The starting design is a helical minibinder of 74 residues that lies with its second and third helices against the target, a stress-response A/B barrel domain-containing protein from Dikarya.

Target sequence: MVVIHIVLFQFQSGLATEVVDQACKSVLALKHRCIHPHTGNPYIVSFRGGKDHSPENKQHGISHGFVAEFESLADRDYYVSQDPVHLGLGKELDPLVEKVLVVDLTGDVV

Starting binder sequence: HRLLRALVRLFRKMRDEIRRLARAGRPEDALRVLLAAWLTYVEGSDLLEPEDEEELRRQFKRIFRQMVRAAQGQ

Predicted starting complex, target first:
């Protein structure tokens, strides 16, 4: 059962471009760096994202969005609460971010 | 505690340097110091015990916001 994990960031205004770029690269690198302890293998199916460019003016301060995919709820739960690479990155990014919105969903909406 | 205090003092000096560079009409140099500050925080947090890491994060978040404002001429 595939889990879709959506993360929306509001980075502080006025950050150096290089800081934001490095932060985004670090988020995308989670796909390869997050290793499941039981298999010794990466477990994130996909991780995509980037800077917002919507013309609808409905961002409410969000500057960047990311979408990750997991094979199971168990993998998502490990990522969220236990994975030291993910938790460590969260602490590194905390000073850069004004707001984080997270939405997790399963399957397709009809 | 000694590493925590040294890092906080370093970050305050970097903030003052950012302000000085911005006022001197050197904004690109100020932004380079801003990047260096964040990278130093990342490295420094890995060297601290959990209690000190939590305190560093709290203090750095406050000081870093001041750095960003200083780089913008505020």

The binder covers two stretches of the target. Its Leu31, Leu35, Val68 and Gln72 rest along target Gly14 to Val19, while its Tyr41, Val42, Arg57 and Phe60 meet target Lys91 to Pro95. Binder Trp38 and Phe64 span both stretches. Salt bridges join binder Glu53, Lys61 and Arg65 to target Lys91, Asp94 and Glu98, respectively. All structures and effects described here are computed, not measured in experiments.

## Variant 1: V68I

The substitution V68I is computed to be neutral. Binder Val68, in helix 3, rests on Gly14 in a target loop. Isoleucine also reaches target Gln12 and Leu15, but the added contact brings no clear benefit, and the starting design remains the running best.

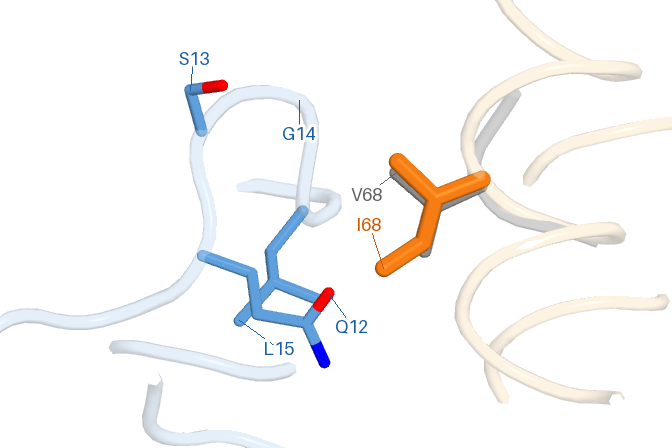
V68I beside target Gln12, Ser13, Gly14 and Leu15, with the old side chain in gray, the new one in orange and target residues in blue. Dashes in these pictures mark polar contacts in a single prediction; only those that persist from model to model count as bonds in the text.

## Variant 2: A24R

A24R leaves the prediction essentially unchanged. Neither alanine nor arginine makes lasting contact with the target from this helix 1 position, which probably explains the indifference. Alanine stays.

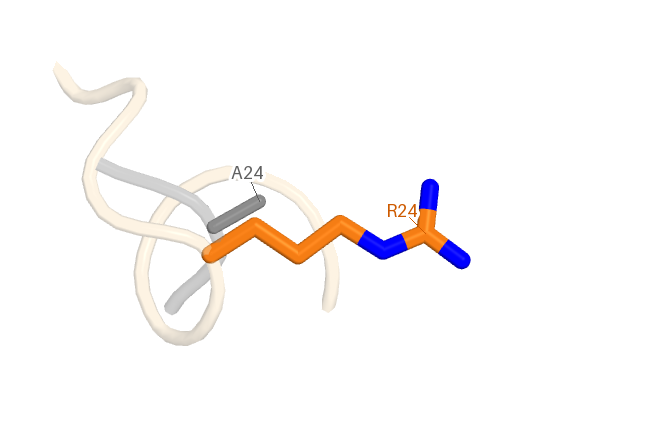
A24R, with no target residue near enough to be drawn.

## Variant 3: F60W

The predicted effect of F60W is strongly negative. Binder Phe60, in helix 3, lies against target Pro95, a common pairing of aromatic and proline rings. With tryptophan, the binder cannot be placed reliably on the target, suggesting that the larger ring does not fit.

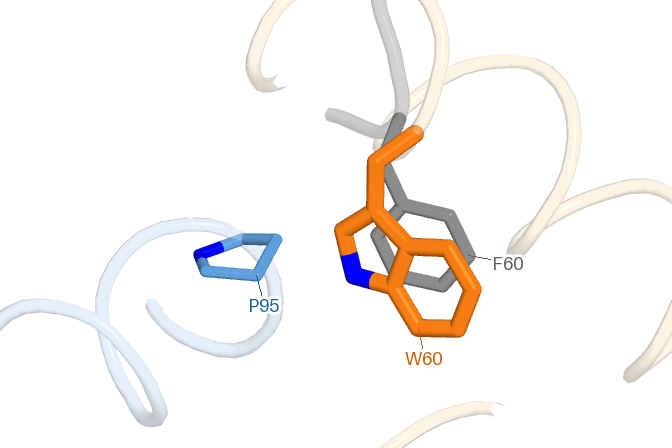
F60W beside target Pro95.

## Variant 4: V68Y

V68Y is computed to be highly unfavorable. Valine sits against target Gly14, whereas tyrosine yields no dependable model of the complex. Since isoleucine is tolerated, the loop seems to accept a modest aliphatic side chain but not this bulky ring.

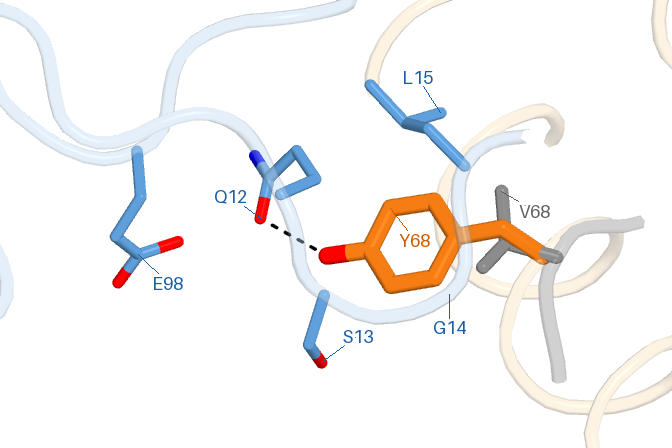
V68Y with target Gln12 to Leu15 and Glu98.

## Variant 5: K61Y

For K61Y, the predicted effect is large and negative. Binder Lys61, in helix 3, pairs with target Asp94 and leans on Pro95. Tyrosine cannot form that salt bridge, and either the lost charge or the added bulk may explain why the binder's placement becomes uncertain.

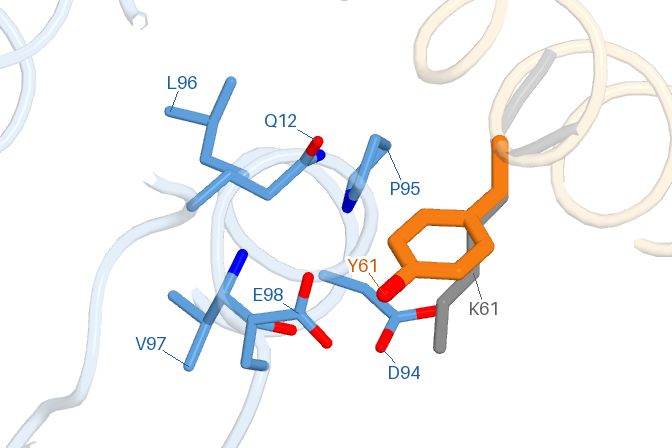
K61Y laid onto the earlier design's pose, near target Gln12 and Asp94 to Glu98.

## Variant 6: L31A

L31A is computed to be highly favorable. Binder Leu31, in helix 2, presses on target Ala16, while alanine only grazes Ala16 and Glu18. Elsewhere, binder Val68 gains contact with target Leu15, and binder Phe64 loses contact with target Pro95. The smaller side chain may let the binder settle more comfortably against the loop. This variant becomes the running best.

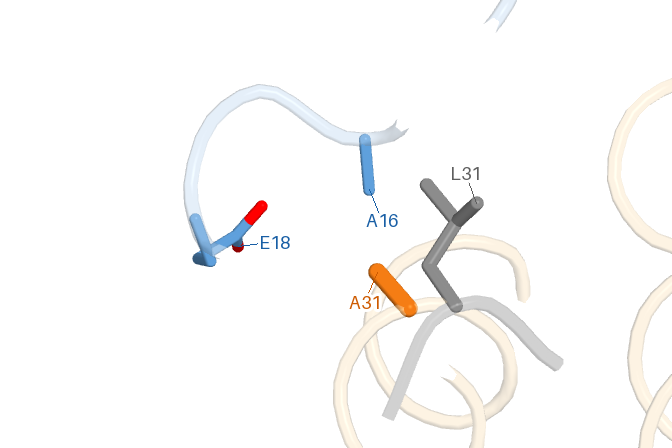
L31A beside target Ala16 and Glu18.

## Variant 7: W38Y

Added to L31A, W38Y has a strongly negative predicted effect. Binder Trp38, in helix 2, contacts target Val19, Gln22, Ala23, Glu92 and Leu96, and hydrogen-bonds to the Glu92 backbone. Tyrosine gives no trustworthy arrangement of the two chains. In this background, the smaller ring apparently cannot take over the link between the target's helices.

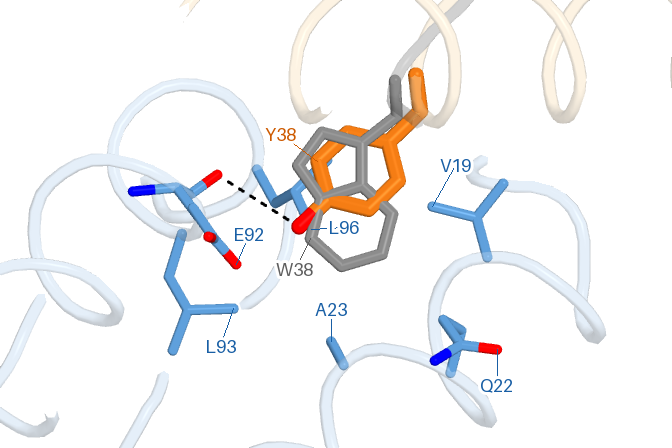
W38Y among target Val19, Gln22, Ala23, Glu92, Leu93 and Leu96.

## Variant 8: L34Q

The predicted effect of L34Q is strongly positive. Binder Leu34, in helix 2, touches target Val19. Glutamine keeps that contact, extends to target Ala16 and hydrogen-bonds to its backbone. The gain plausibly comes from the amide satisfying an exposed backbone group in the loop, which leucine cannot do. The running best now carries L31A and L34Q.

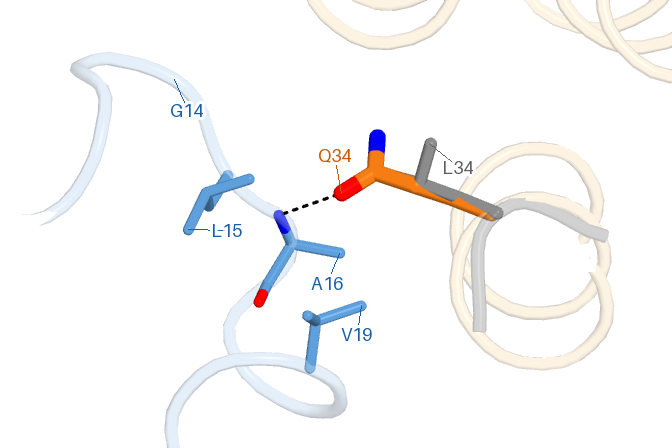
L34Q with target Gly14, Leu15, Ala16 and Val19.

## Variant 9: W38I

W38I is computed to be very unfavorable. Isoleucine touches target Glu92 and Leu96 but lacks tryptophan's hydrogen bond and its reach to target Gln22 and Ala23. The binder shifts, separating its Gln34 from target Ala16 and its Leu35 from target Glu18. A short, branched side chain seems unable to hold helix 2 in place.

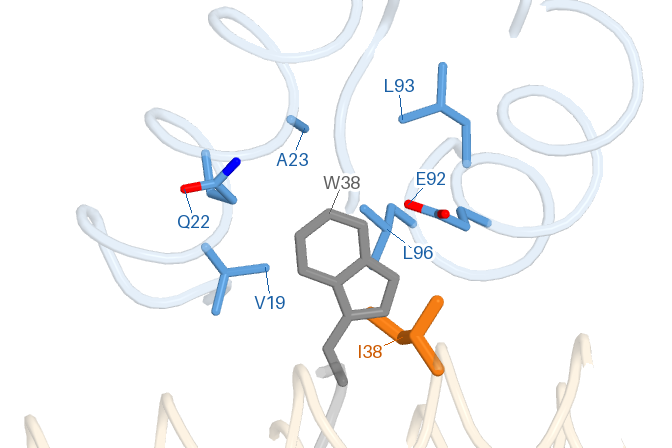
W38I among target Val19, Gln22, Ala23, Glu92, Leu93 and Leu96.

## Variant 10: L35I

L35I has a negative predicted effect. Both isomers contact target Glu18 and Val19 from helix 2, but with isoleucine the neighboring binder Gln34 no longer rests on Val19. Branching closer to the backbone may disturb the local fit, and leucine is retained.

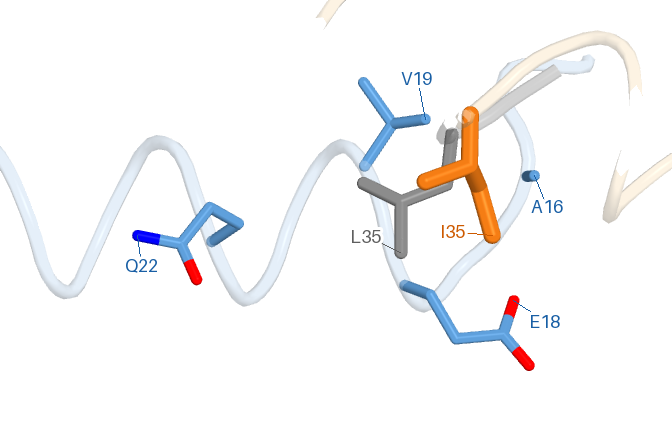
L35I beside target Ala16, Glu18, Val19 and Gln22.

## Variant 11: Q72I

Q72I makes no appreciable difference to the prediction. Near the end of helix 3, binder Gln72 only brushes target Ser13 and Gly14, and isoleucine just skims Gly14. The position appears peripheral, and the substitution is not kept.

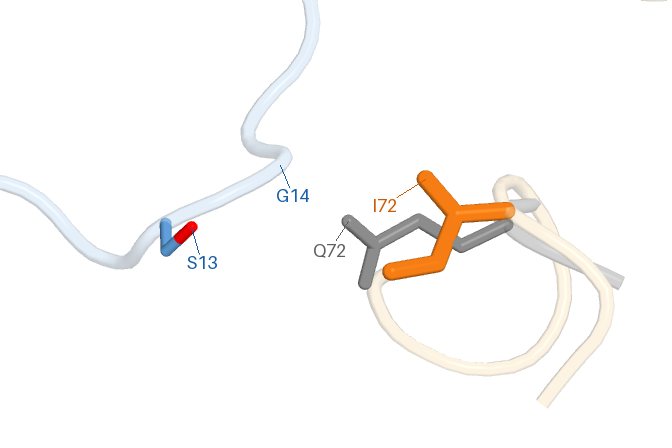
Q72I beside target Ser13 and Gly14.

## Variant 12: R65M

The substitution R65M is computed to be strongly unfavorable. Binder Arg65, in helix 3, forms a salt bridge with Glu98 on a target strand. Uncharged methionine gives this up for a glancing contact with target Gln12, and binder Val68 loses target Leu15. The missing charge pair is a likely cause.

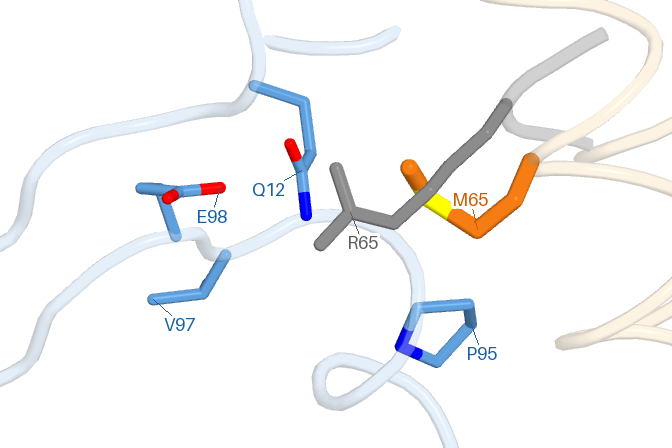
R65M with target Gln12, Pro95, Val97 and Glu98.

## Variant 13: F64V

For F64V, the predicted effect is positive. Binder Phe64, in helix 3, contacts target Leu15 and Leu96, of which valine keeps only Leu96. In exchange, binder Leu35 reaches target Gln22, binder Arg57 meets target Pro95, and binder Lys61 hydrogen-bonds to the backbone of target Asp94. Removing the ring may allow the surrounding surfaces to close up. F64V joins L31A and L34Q in the running best.

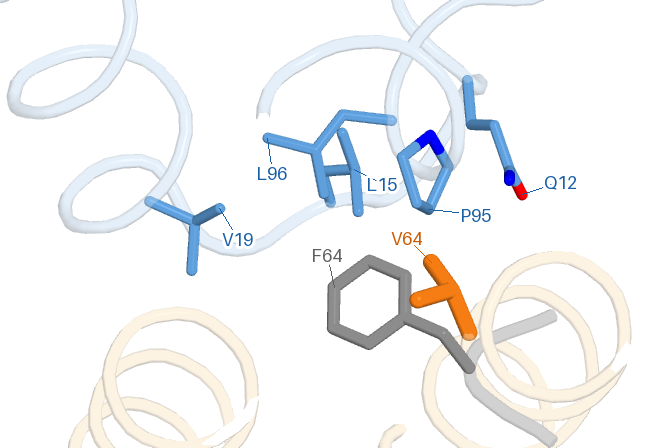
F64V among target Gln12, Leu15, Val19, Pro95 and Leu96.

## Variant 14: R65K

R65K is computed to be unfavorable. Lysine keeps the positive charge but lies against target Gln12 instead of pairing with Glu98. Binder Gln34 gains contact with target Leu15, while binder Lys61 loses its hydrogen bond to the target Asp94 backbone. Charge alone seems insufficient, and the salt bridge probably needs arginine's longer reach and broad guanidinium group.

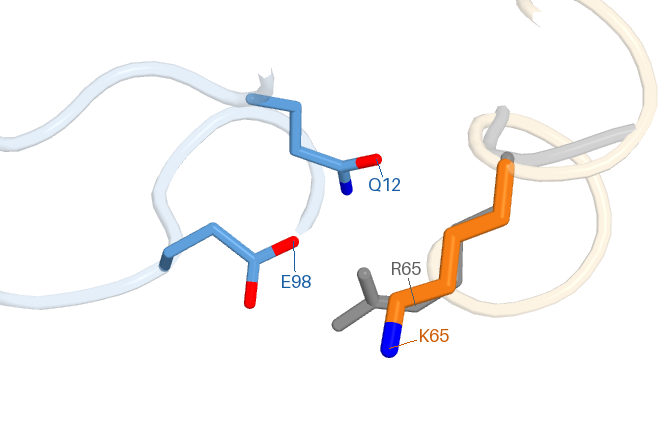
R65K with target Gln12 and Glu98.

## Variant 15: W38Y

With L31A, L34Q and F64V present, W38Y is computed to be neutral. Tyrosine preserves the hydrogen bond to the target Glu92 backbone and the contacts with Gln22, Glu92 and Leu96. It trades target Ala23 and Leu93 for Val19, and binder Leu39 now meets target Gln22.

The same substitution is very costly in variant 7, so its effect depends on context. L34Q and F64V may steady the interface enough to accept tyrosine, though their contributions cannot be separated. The running best keeps tryptophan.

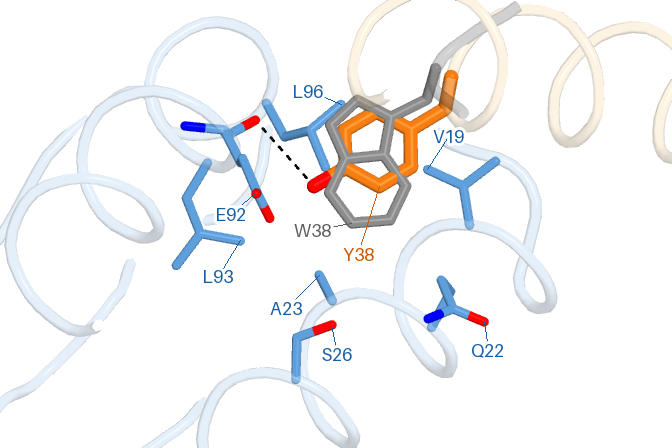
W38Y among target Val19, Gln22, Ala23, Ser26, Glu92, Leu93 and Leu96.

## Variant 16: E53Q

The predicted effect of E53Q is strongly negative. Binder Glu53, in helix 3, forms a salt bridge with target Lys91 in the starting design but scarcely reaches it in the running best. Even so, glutamine leaves the complex without a reliable model. Longer-range electrostatic attraction may matter, but the contacts do not explain so large an effect.

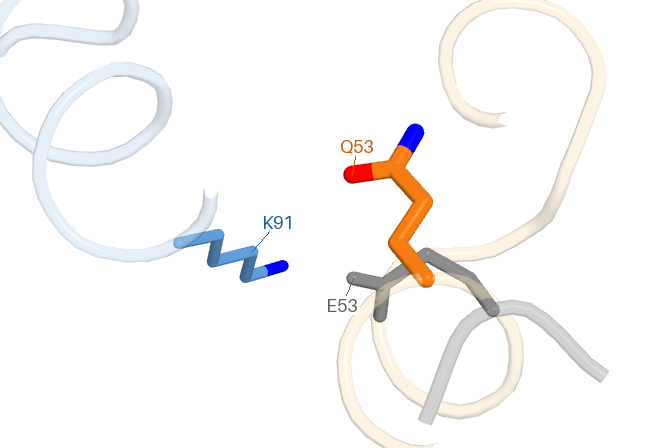
E53Q laid onto the earlier design's pose, near target Lys91.

## The resulting design

The best design overall is variant 13, which carries L31A, L34Q and F64V. It is computed to be far more favorable than the start, and its interface is modelled with confidence.

Final binder sequence: HRLLRALVRLFRKMRDEIRRLARAGRPEDAARVQLAAWLTYVEGSDLLEPEDEEELRRQFKRIVRQMVRAAQGQ

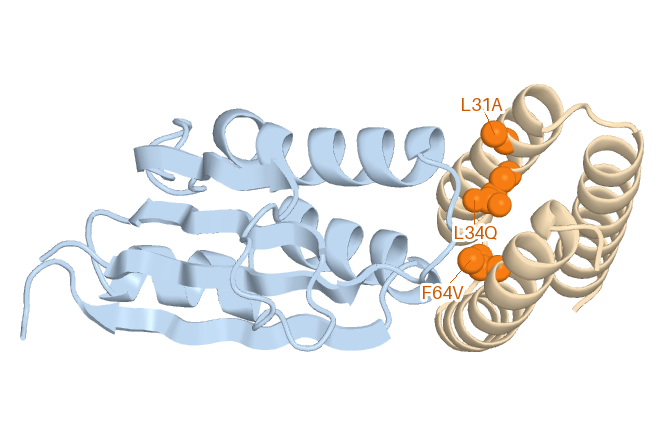
The whole final complex, with the target in pale blue, the binder in pale orange and the side chains that differ from the start as orange spheres.

## What the target wants from a binder

On binder helix 2, the predictions favor an aromatic hydrogen-bond donor at position 38 that spans the target's helices and engages its Glu92 backbone. Tryptophan is the safer choice, since tyrosine serves only in the later background. They also favor a small residue at 31, glutamine at 34 to meet the target Ala16 backbone, and leucine at 35. Binder Tyr41 and Val42 contact target Glu92 as well, but remain untested.

On helix 3, the predictions favor phenylalanine at 60 against target Pro95, a compact valine at 64 against target Leu96, and valine or isoleucine at 68 beside target Gly14. Around this nonpolar packing, binder Glu53, Lys61 and Arg65 are best kept to complement the charges of target Lys91, Asp94 and Glu98. The substitutions tried at binder positions 24 and 72 matter little.

The predictions argue against tryptophan at 60, tyrosine at 61 or 68, isoleucine at 35 or 38, neutralizing Glu53, and replacing Arg65, even with lysine. Overall, they reward close fit, backbone hydrogen bonds and well-placed charges over added bulk.